Side-chain edits in an antibody Fv against an antibiotic biosynthesis monooxygenase

The starting design is an antibody Fv that sits across a largely helical surface of an antibiotic biosynthesis monooxygenase from Actinomycetes. All structures and binding effects here are computational predictions, and none was measured.

Target sequence: MAFIQIIDYRTDCPEEVDRVLTEWINASAGRRTATRTRVCRDRDDPTHYMEILEFDSYDDAVVNSELTMTNATHEAFVPLCTEGPHFINLDVMRDESW

Starting design: VH: QVQLQESGPGLVKPSETLSLTCTVSGFSVSYASVHWVRQAPGKGLEWLGVIFADEITIYNTPFTSRLTISVDTSKNQFSLKLSSVTAADTAVYYCARLPGLFGTHWGQGTLVTVSS VL: EIVLTQSPDFQSVTPKEKVTITCRASQSVYFKLHWYQQKPDQSPKLLIKHVKTLESGIPSRFSGSGSGTDFTLTINSLEAEDAATYYCQQDGSLPPTFGQGTKLEIK

Co-folded model of the target and the binder:
């Protein structure tokens, strides 16, 4: 496990954001390089969300970002945000499982 | 450390095909999209098309019948072919990575003159 | 296709002064608006991405603002080296498009 991307955003229409993500999941099957995603809502601010994507490497994250359906999803997602999206790109420095 | 460099003939005759290569270093062409943009002498920037990491291409509408953008992963290169050229196709041609999540880089450009 | 209209087309300015260049989009590009500087015989150089994010290595005298359809590039305290042509570019919708350019000259 090598790389995590966090998508930090605010939205008033989380159902539409969820639909956009579902469309990406379906369209990117067999092509996407993301291994896991989790959409999280801030417990202290119900309009604030973070999506946490996992990749095996930074290079895989670059490939994923450069796919046609990922570009189309980004175009649909941005108008749904009242703030962001902001992308945080992280190398995994330590990985522990229990 | 990412670099893109355009190359090809500087002079092309009218009605022939303009053919350019974009040689890439510092990343693999299989990881990224590349855009082609041109600039006629003394004029603004004109977007021609893009090839995405999944090798799907999108061309600007005026060029759909004449433009081919491709990739050669074994040479780490992108290519542009523009058929049936006229004097209006005289320009500096750039390959570029436009603003995105992972970086923006432009080649130095190569001048192509269409003249008989 | 989204048309970007810059103002002014040309401006002659005195060093140390504040310069403002505007870019108006024919429809919303949200935050997907970028600014480039181009000097003669050089490729375009990205100054600001996504309206206001300064590219690495670009002097802090450059700043961007705006949203939706109206955007501004500001140069606080112009330097002689800032004489160039400036372009806005959008990728809020395909195809990406560029403004017509604004040429700045030093008096």
């Amino acid at each position: 496990m090598a790389f995590i991307q966090i998508i930090d955003y605010r939205t008033d229409c989380p159902e539409e954001v969820d639909r956009v993500l579902t469309e990406w999941i379906n369209a990117s099957a067999g092509r996407r390089t993301a291994t896991r995603t989790r959409v999280c809502r801030d417990r202290d601010d119900p309009t604030h969300y973070m999506e946490i994507l996992e990749f095996d490497s930074y290079d895989d994250a670059v490939v994923n970002s450069e796919l046609t359906m990922t570009n189309a999803t980004h175009e649909a997602f941005v108008p749904l945000c009242t703030e962001g999206p902001h992308f945080i790109n992280l190398d995994v420095m330590r990985d522990e499982s229990w | 450390q990412v670099q893109l460099q355009e190359s090809g003939p500087g002079l092309v005759k009218p009605s022939e095909t303009l053919s350019l290569t974009c040689t890439v270093s510092g990343f693999s062409v299989s990881y990224a999209s590349v855009h082609w943009v041109r600039q006629a002498p003394g004029k603004g920037l004109e977007w021609l098309g893009v090839i995405f990491a999944d090798e799907i291409t999108i061309y600007n509408t005026p060029f759909t019948s004449r433009l081919t953008i491709s990739v050669d992963t074994s040479k780490n290169q992108f290519s542009l072919k523009l058929s049936s050229v006229t004097a209006a196709d005289t320009a500096v041609y750039y390959c570029a990575r436009l603003p995105g999540l992972f970086g923006t880089h432009w080649g130095q450009g190569t001048l192509v003159t269409v003249s008989s | 296709e989204i048309v970007l209209t810059q103002s002014p087309d040309f401006q002659s300015v005195t060093p140390k002064e504040k310069v403002t260049i505007t870019c108006r989009a024919s429809q919303s590009v949200y935050f997907k608006l970028h600014w480039y500087q181009q000097k003669p015989d050089q490729s375009p150089k990205l100054l600001i991405k996504h309206v206001k994010t300064l590219e690495s290595g670009i002097p802090s005298r450059f700043s961007g603002s705006g949203s939706g359809t109206d955007f501004t590039l500001t140069i606080n305290s112009l330097e002689a080296e800032d004489a160039a042509t400036y372009y806005c570019q959008q990728d809020g919708s395909l195809p990406p498009t560029f403004g017509q350019g604004t040429k700045l000259e030093i008096k």

Binder residues are marked HC for heavy chain or LC for light chain, and numbering is sequential along each chain. The HC loops surround target Glu66, pack around Thr68 and reach a patch containing Tyr58 and Val62. The first LC loop lies against target His74, Val78, Pro79 and Pro85. Each round compares one edit with the parent sequence, the best design so far.

Round 1 tests LC Leu94Ile in CDR-L3, where the leucine only grazes target Glu75. The variant is predicted to bind worse and is set aside. It has no reliable pose, and so faint an original contact does not explain the loss.

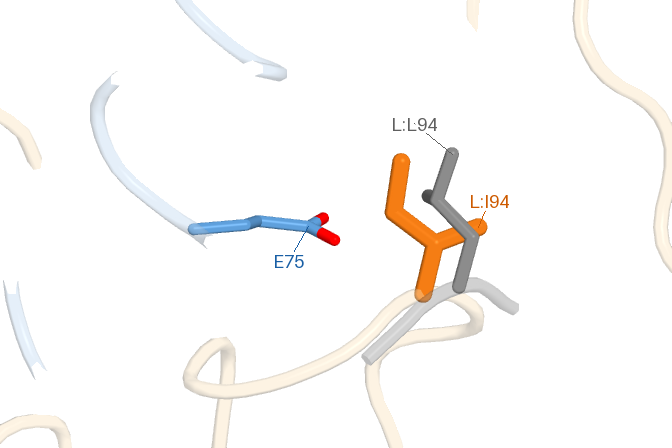
LC Leu94Ile beside target Glu75, with the old side chain in gray, the new one in orange and the target in blue. Each close-up shows one of several predicted models, with close polar atoms joined by dashes; a bond that most other predictions lack is treated as absent in the text.

Round 2 makes HC Asp54Leu in CDR-H2. The aspartate forms a salt bridge with target Arg31, rests against Leu67 and hydrogen bonds to both the backbone and side chain of Thr68. Predicted binding is reduced, and the aspartate stays. The new pose is uncertain, but leucine offers neither charge nor side-chain hydrogen bonds, which probably accounts for the loss.

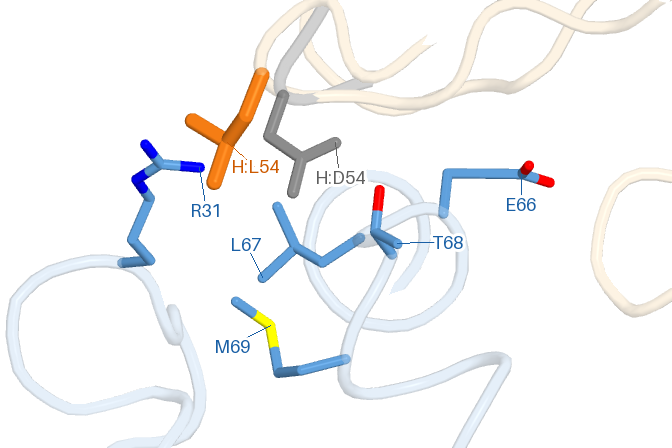
HC Asp54Leu overlaid on the parent's pose, near target Arg31, Leu67 and Thr68.

In round 3 the edit is HC Ser33Thr in CDR-H1, where serine hydrogen bonds to target Glu66 through its backbone and its hydroxyl. The variant is predicted to bind far worse and is dropped. No dependable pose emerges. Threonine keeps the hydroxyl, so its extra methyl group may crowd the site or turn that hydroxyl away.

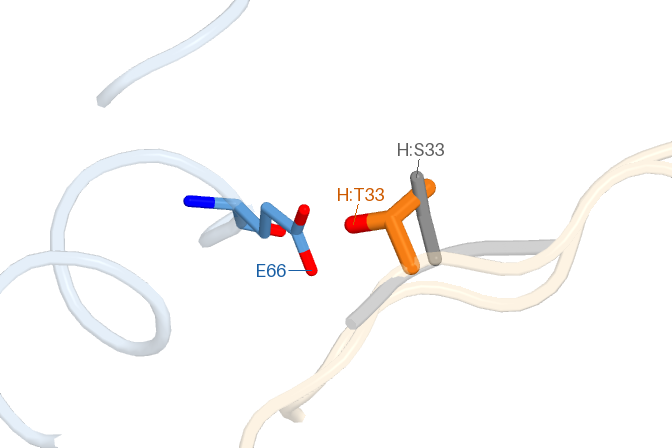
HC Ser33Thr next to target Glu66.

Round 4 tries HC Asp54Asn, replacing the carboxylate that meets target Arg31 and Thr68 with an amide. Predicted binding is reduced, so the parent sequence stands. The variant cannot be placed with confidence. Since asparagine is nearly the same shape, the charge or the pair of acceptor oxygens seems to matter.

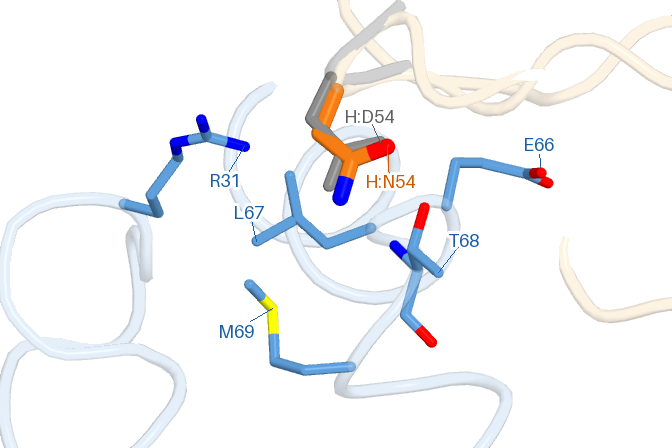
HC Asp54Asn laid onto the parent's pose, with target Arg31, Leu67 and Thr68.

Round 5 introduces LC Ser93Gly at a CDR-L3 position that just brushes target Glu75. This variant is predicted to bind worse and is not kept. Its contacts are uncertain. Glycine may loosen the loop, although the serine's light contact gives no clear explanation.

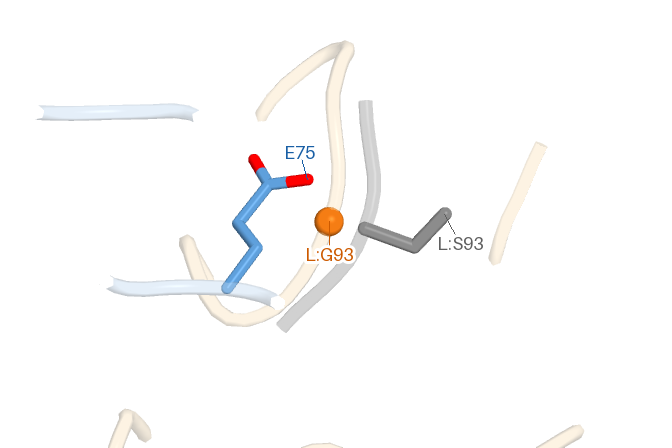
LC Ser93Gly alongside target Glu75.

Round 6 applies HC Asp54Thr to the aspartate that engages target Arg31, Leu67 and Thr68. Predicted binding is reduced, and the edit is discarded. There is no trustworthy pose, but a neutral, branched side chain with one hydroxyl is unlikely to reproduce the carboxylate's bonds.

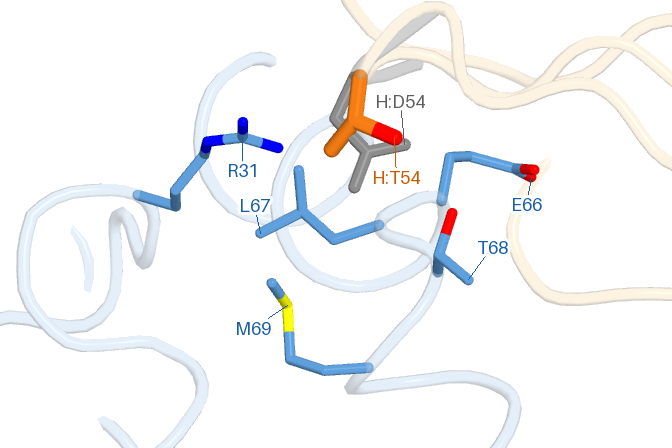
HC Asp54Thr superimposed on the parent's pose, beside target Arg31, Leu67 and Thr68.

Round 7 tests HC Ile56Leu in CDR-H2, where isoleucine lies against target Thr68. The leucine variant is predicted to bind worse, so isoleucine remains. The new arrangement is unresolved. The two residues are isomers, which suggests that the position of the branch matters for packing or loop shape.

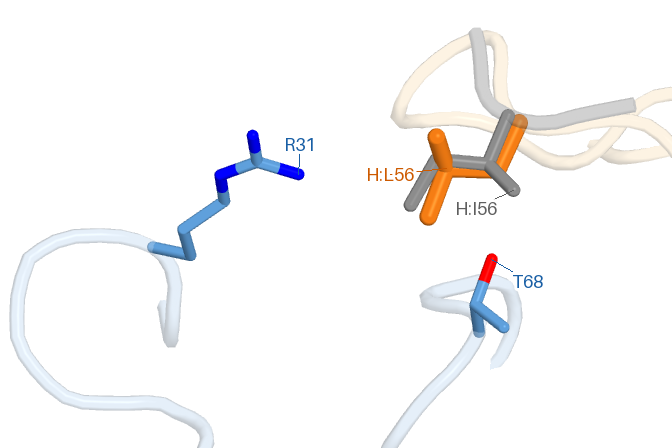
HC Ile56Leu near target Arg31 and Thr68.

Round 8 reverses a charge in CDR-L1 with LC Lys32Glu. The lysine hydrogen bonds to target His74. Predicted binding is essentially unchanged, and the parent sequence is retained. Glutamate also bonds to His74, plausibly because histidine can either donate or accept a hydrogen bond. Elsewhere, LC Phe31 loses its packing against target Val78 and Pro85, while the HC gains contacts with Glu66 and Asn89. These shifts may cancel.

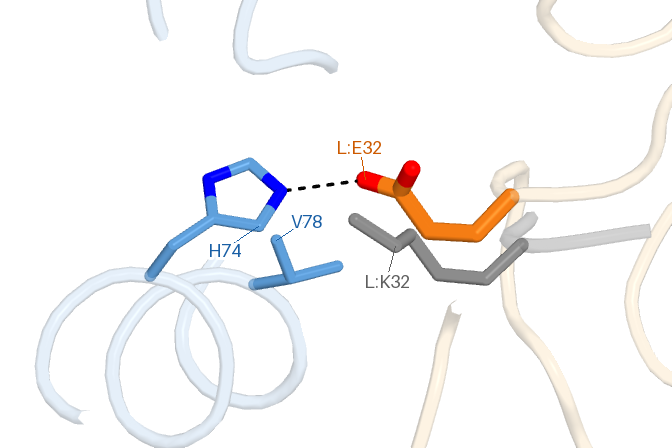
LC Lys32Glu with target His74 and Val78.

In round 9, HC Phe52Glu replaces a CDR-H2 ring that rests on target Thr68 and Asn71. Predicted binding is sharply reduced, and the edit is rejected. No reliable pose is obtained. The likely costs are lost ring packing and a new negative charge near target Glu66.

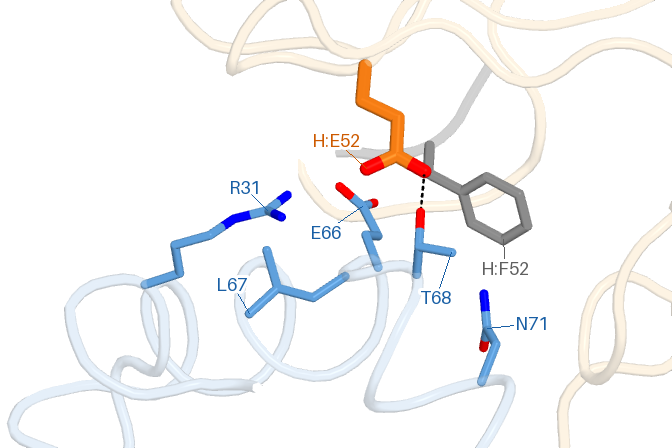
HC Phe52Glu among target Glu66, Thr68 and Asn71.

Round 10 makes LC Phe31Tyr in CDR-L1, where the ring contacts target Val78 and Pro85. The variant is predicted to bind far better and becomes the parent sequence. Tyrosine keeps those contacts, and it both hydrogen bonds to and packs against target His74. LC Lys32 also gains packing with His74, as does HC Ser33 with target Glu66. The hydroxyl appears to add a polar anchor without sacrificing the nonpolar fit.

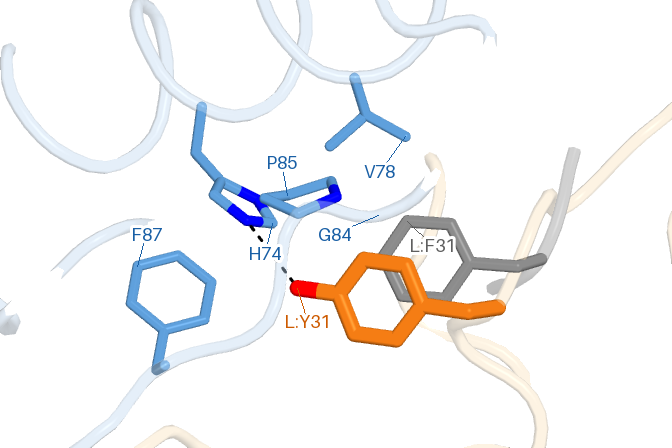
LC Phe31Tyr with target His74, Val78 and Pro85.

Round 11 tries HC Phe52His, changing the ring that covers target Thr68 and Asn71. Predicted binding is greatly reduced, and phenylalanine is kept. The pose is uncertain, but histidine is smaller and more polar. Together with the glutamate result, this suggests a need for a large nonpolar surface here.

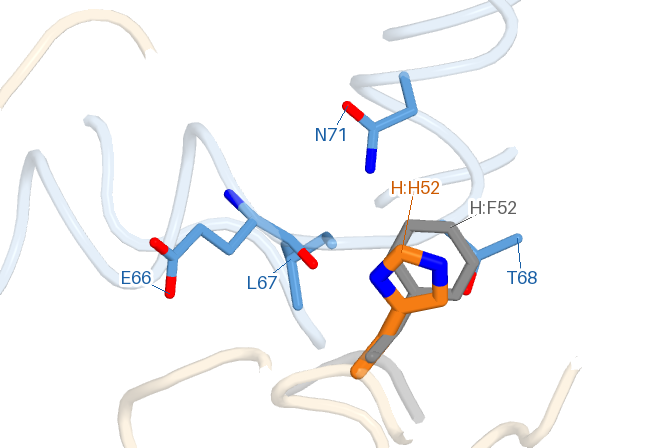
HC Phe52His beside target Thr68 and Asn71.

Round 12 introduces LC Gly92Leu in CDR-L3, where glycine scarcely reaches target Glu75. Predicted binding is greatly improved, and the edit joins LC Phe31Tyr in the parent sequence. Leucine packs against target Val78, while a backbone hydrogen bond from LC Leu94 to target Glu75 disappears. Covering more of the nonpolar valine probably outweighs that loss.

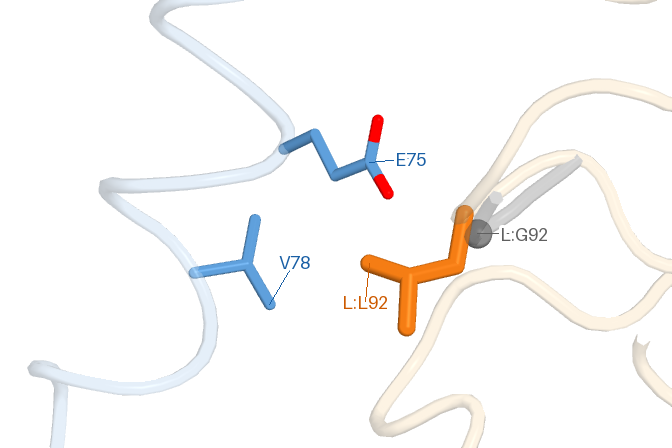
LC Gly92Leu near target Glu75 and Val78.

Round 13 tests HC Asp54Ser. In the current parent's model, the aspartate packs against target Leu67 and Thr68 and hydrogen bonds to Thr68, without the Arg31 salt bridge. The variant is predicted to bind far worse and is dropped. Its pose is unsettled, but serine may be too short to engage both the backbone and side chain of Thr68.

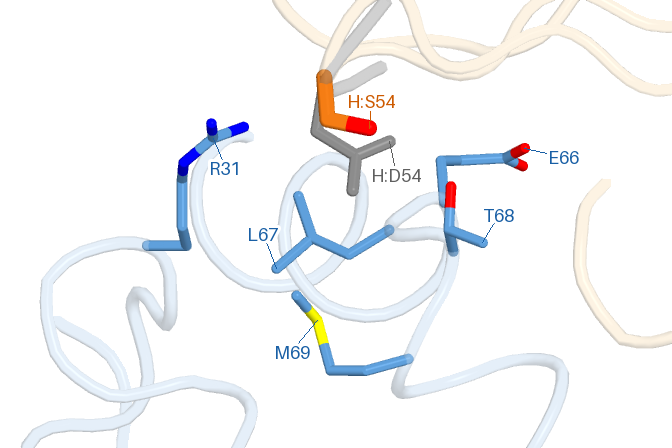
HC Asp54Ser overlaid on the parent's pose, with target Arg31, Leu67 and Thr68.

Round 14 puts a ring at the same contact with target Leu67 and Thr68, through HC Asp54Tyr. Predicted binding is strongly reduced, leaving the parent sequence as it is. No dependable pose results. Tyrosine presumably gives up the carboxylate's hydrogen bonds and may also be too bulky.

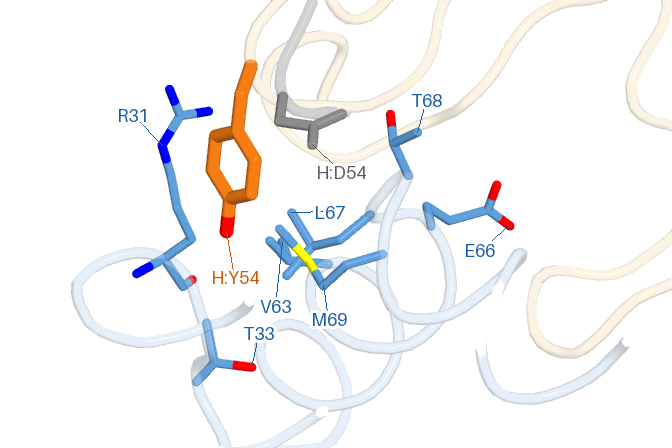
HC Asp54Tyr laid onto the parent's pose, among target Arg31, Val63, Leu67 and Thr68.

In round 15, LC Leu92Asn exchanges the side chain lying on target Val78 for a polar one of similar size. The variant is predicted to bind far worse, so leucine stays. Asparagine only grazes target Glu75. HC Tyr31 also loses contact with target Asp59, and HC Ser33 loses its backbone hydrogen bond to Glu66. Leucine's advantage therefore seems to come from nonpolar packing more than from size alone.

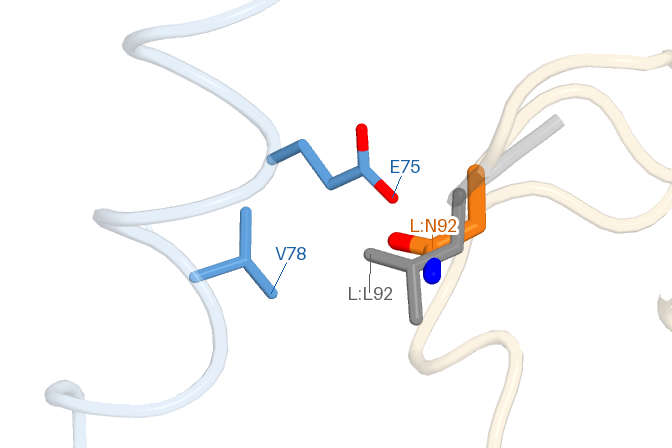
LC Leu92Asn beside target Glu75 and Val78.

Round 16 makes LC Tyr31Trp. The tyrosine hydrogen bonds to target His74 and lies against His74, Val78 and Pro85. Predicted binding is reduced, and tyrosine is retained. Tryptophan keeps the Pro85 contact and bonds to the backbone of target Gly84, while HC Phe52 gains contact with target Leu67. These gains apparently do not repay the loss of His74 and Val78.

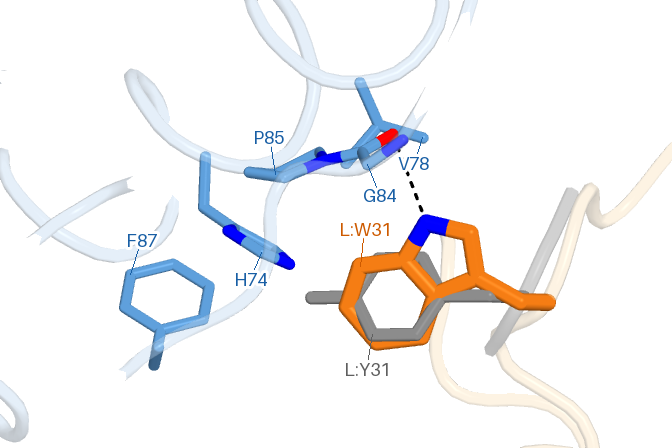
LC Tyr31Trp with target His74, Val78, Gly84 and Pro85.

Round 17 tests HC Phe102Gly, removing a CDR-H3 ring that rests against target Tyr58 and Val62. The variant is predicted to bind better and becomes the parent sequence. Glycine makes only glancing contact with target Tyr58, Val62 and Glu66, so its own contacts do not explain the gain. Neighbouring HC Leu101 occupies this patch in the resulting model, and extra room or backbone freedom may help it settle there.

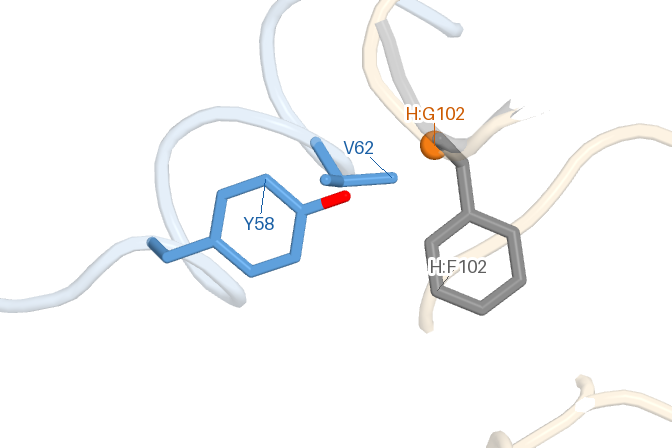
HC Phe102Gly next to target Tyr58 and Val62.

Round 18 applies LC Tyr30Phe to a CDR-L1 ring lying on target Val78 and Pro79. Predicted binding is about the same, and the edit is not carried forward. Phenylalanine makes the same contacts, suggesting that the hydroxyl contributes little here.

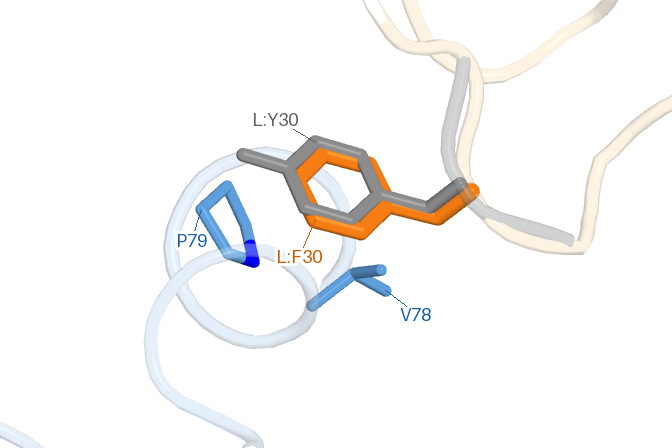
LC Tyr30Phe against target Val78 and Pro79.

The best design overall is LC Phe31Tyr + LC Gly92Leu + HC Phe102Gly. It is predicted to bind far better than the starting design, and its interface is modelled with confidence.

Final sequence: VH: QVQLQESGPGLVKPSETLSLTCTVSGFSVSYASVHWVRQAPGKGLEWLGVIFADEITIYNTPFTSRLTISVDTSKNQFSLKLSSVTAADTAVYYCARLPGLGGTHWGQGTLVTVSS VL: EIVLTQSPDFQSVTPKEKVTITCRASQSVYYKLHWYQQKPDQSPKLLIKHVKTLESGIPSRFSGSGSGTDFTLTINSLEAEDAATYYCQQDLSLPPTFGQGTKLEIK

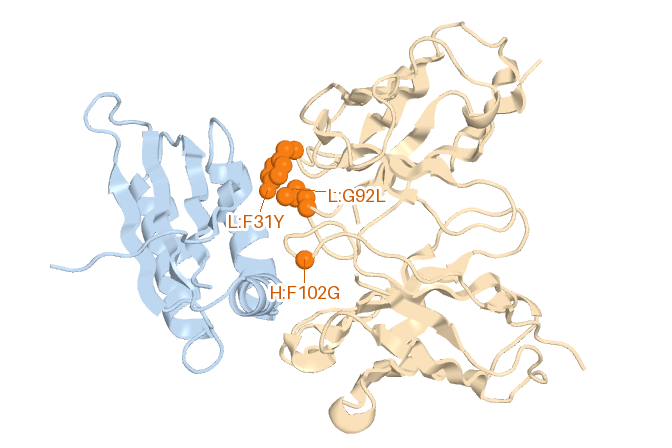
The whole final complex, with the target in pale blue, the binder in pale orange and side chains that differ from the start as orange spheres.

The predictions favor a binder with a precise polar fit around target Glu66 to Thr68. Target Glu66 is held by the small hydroxyl side chain of HC Ser33, the backbone of HC Ala53 and a salt bridge from HC Arg97. HC Asp54 supplies a carboxylate for target Thr68 and, in some models, Arg31, while HC Phe52 and HC Ile56 provide nonpolar packing. Nearby, glycine is preferred to phenylalanine at HC 102, with HC Leu101 covering target Tyr58, Ala61, Val62 and Asn89.

Around target Val78, the predictions favor nonpolar cover from leucine at LC 92, an aromatic ring at LC 30 and tyrosine at LC 31, whose hydroxyl reaches target His74. LC 32 tolerates lysine or glutamate. The changes to avoid are replacing HC Asp54, putting polar residues at HC 52 or LC 92, and enlarging LC 31 to tryptophan. Even modest changes of shape at HC 33, HC 56, LC 93 and LC 94 reduce predicted binding.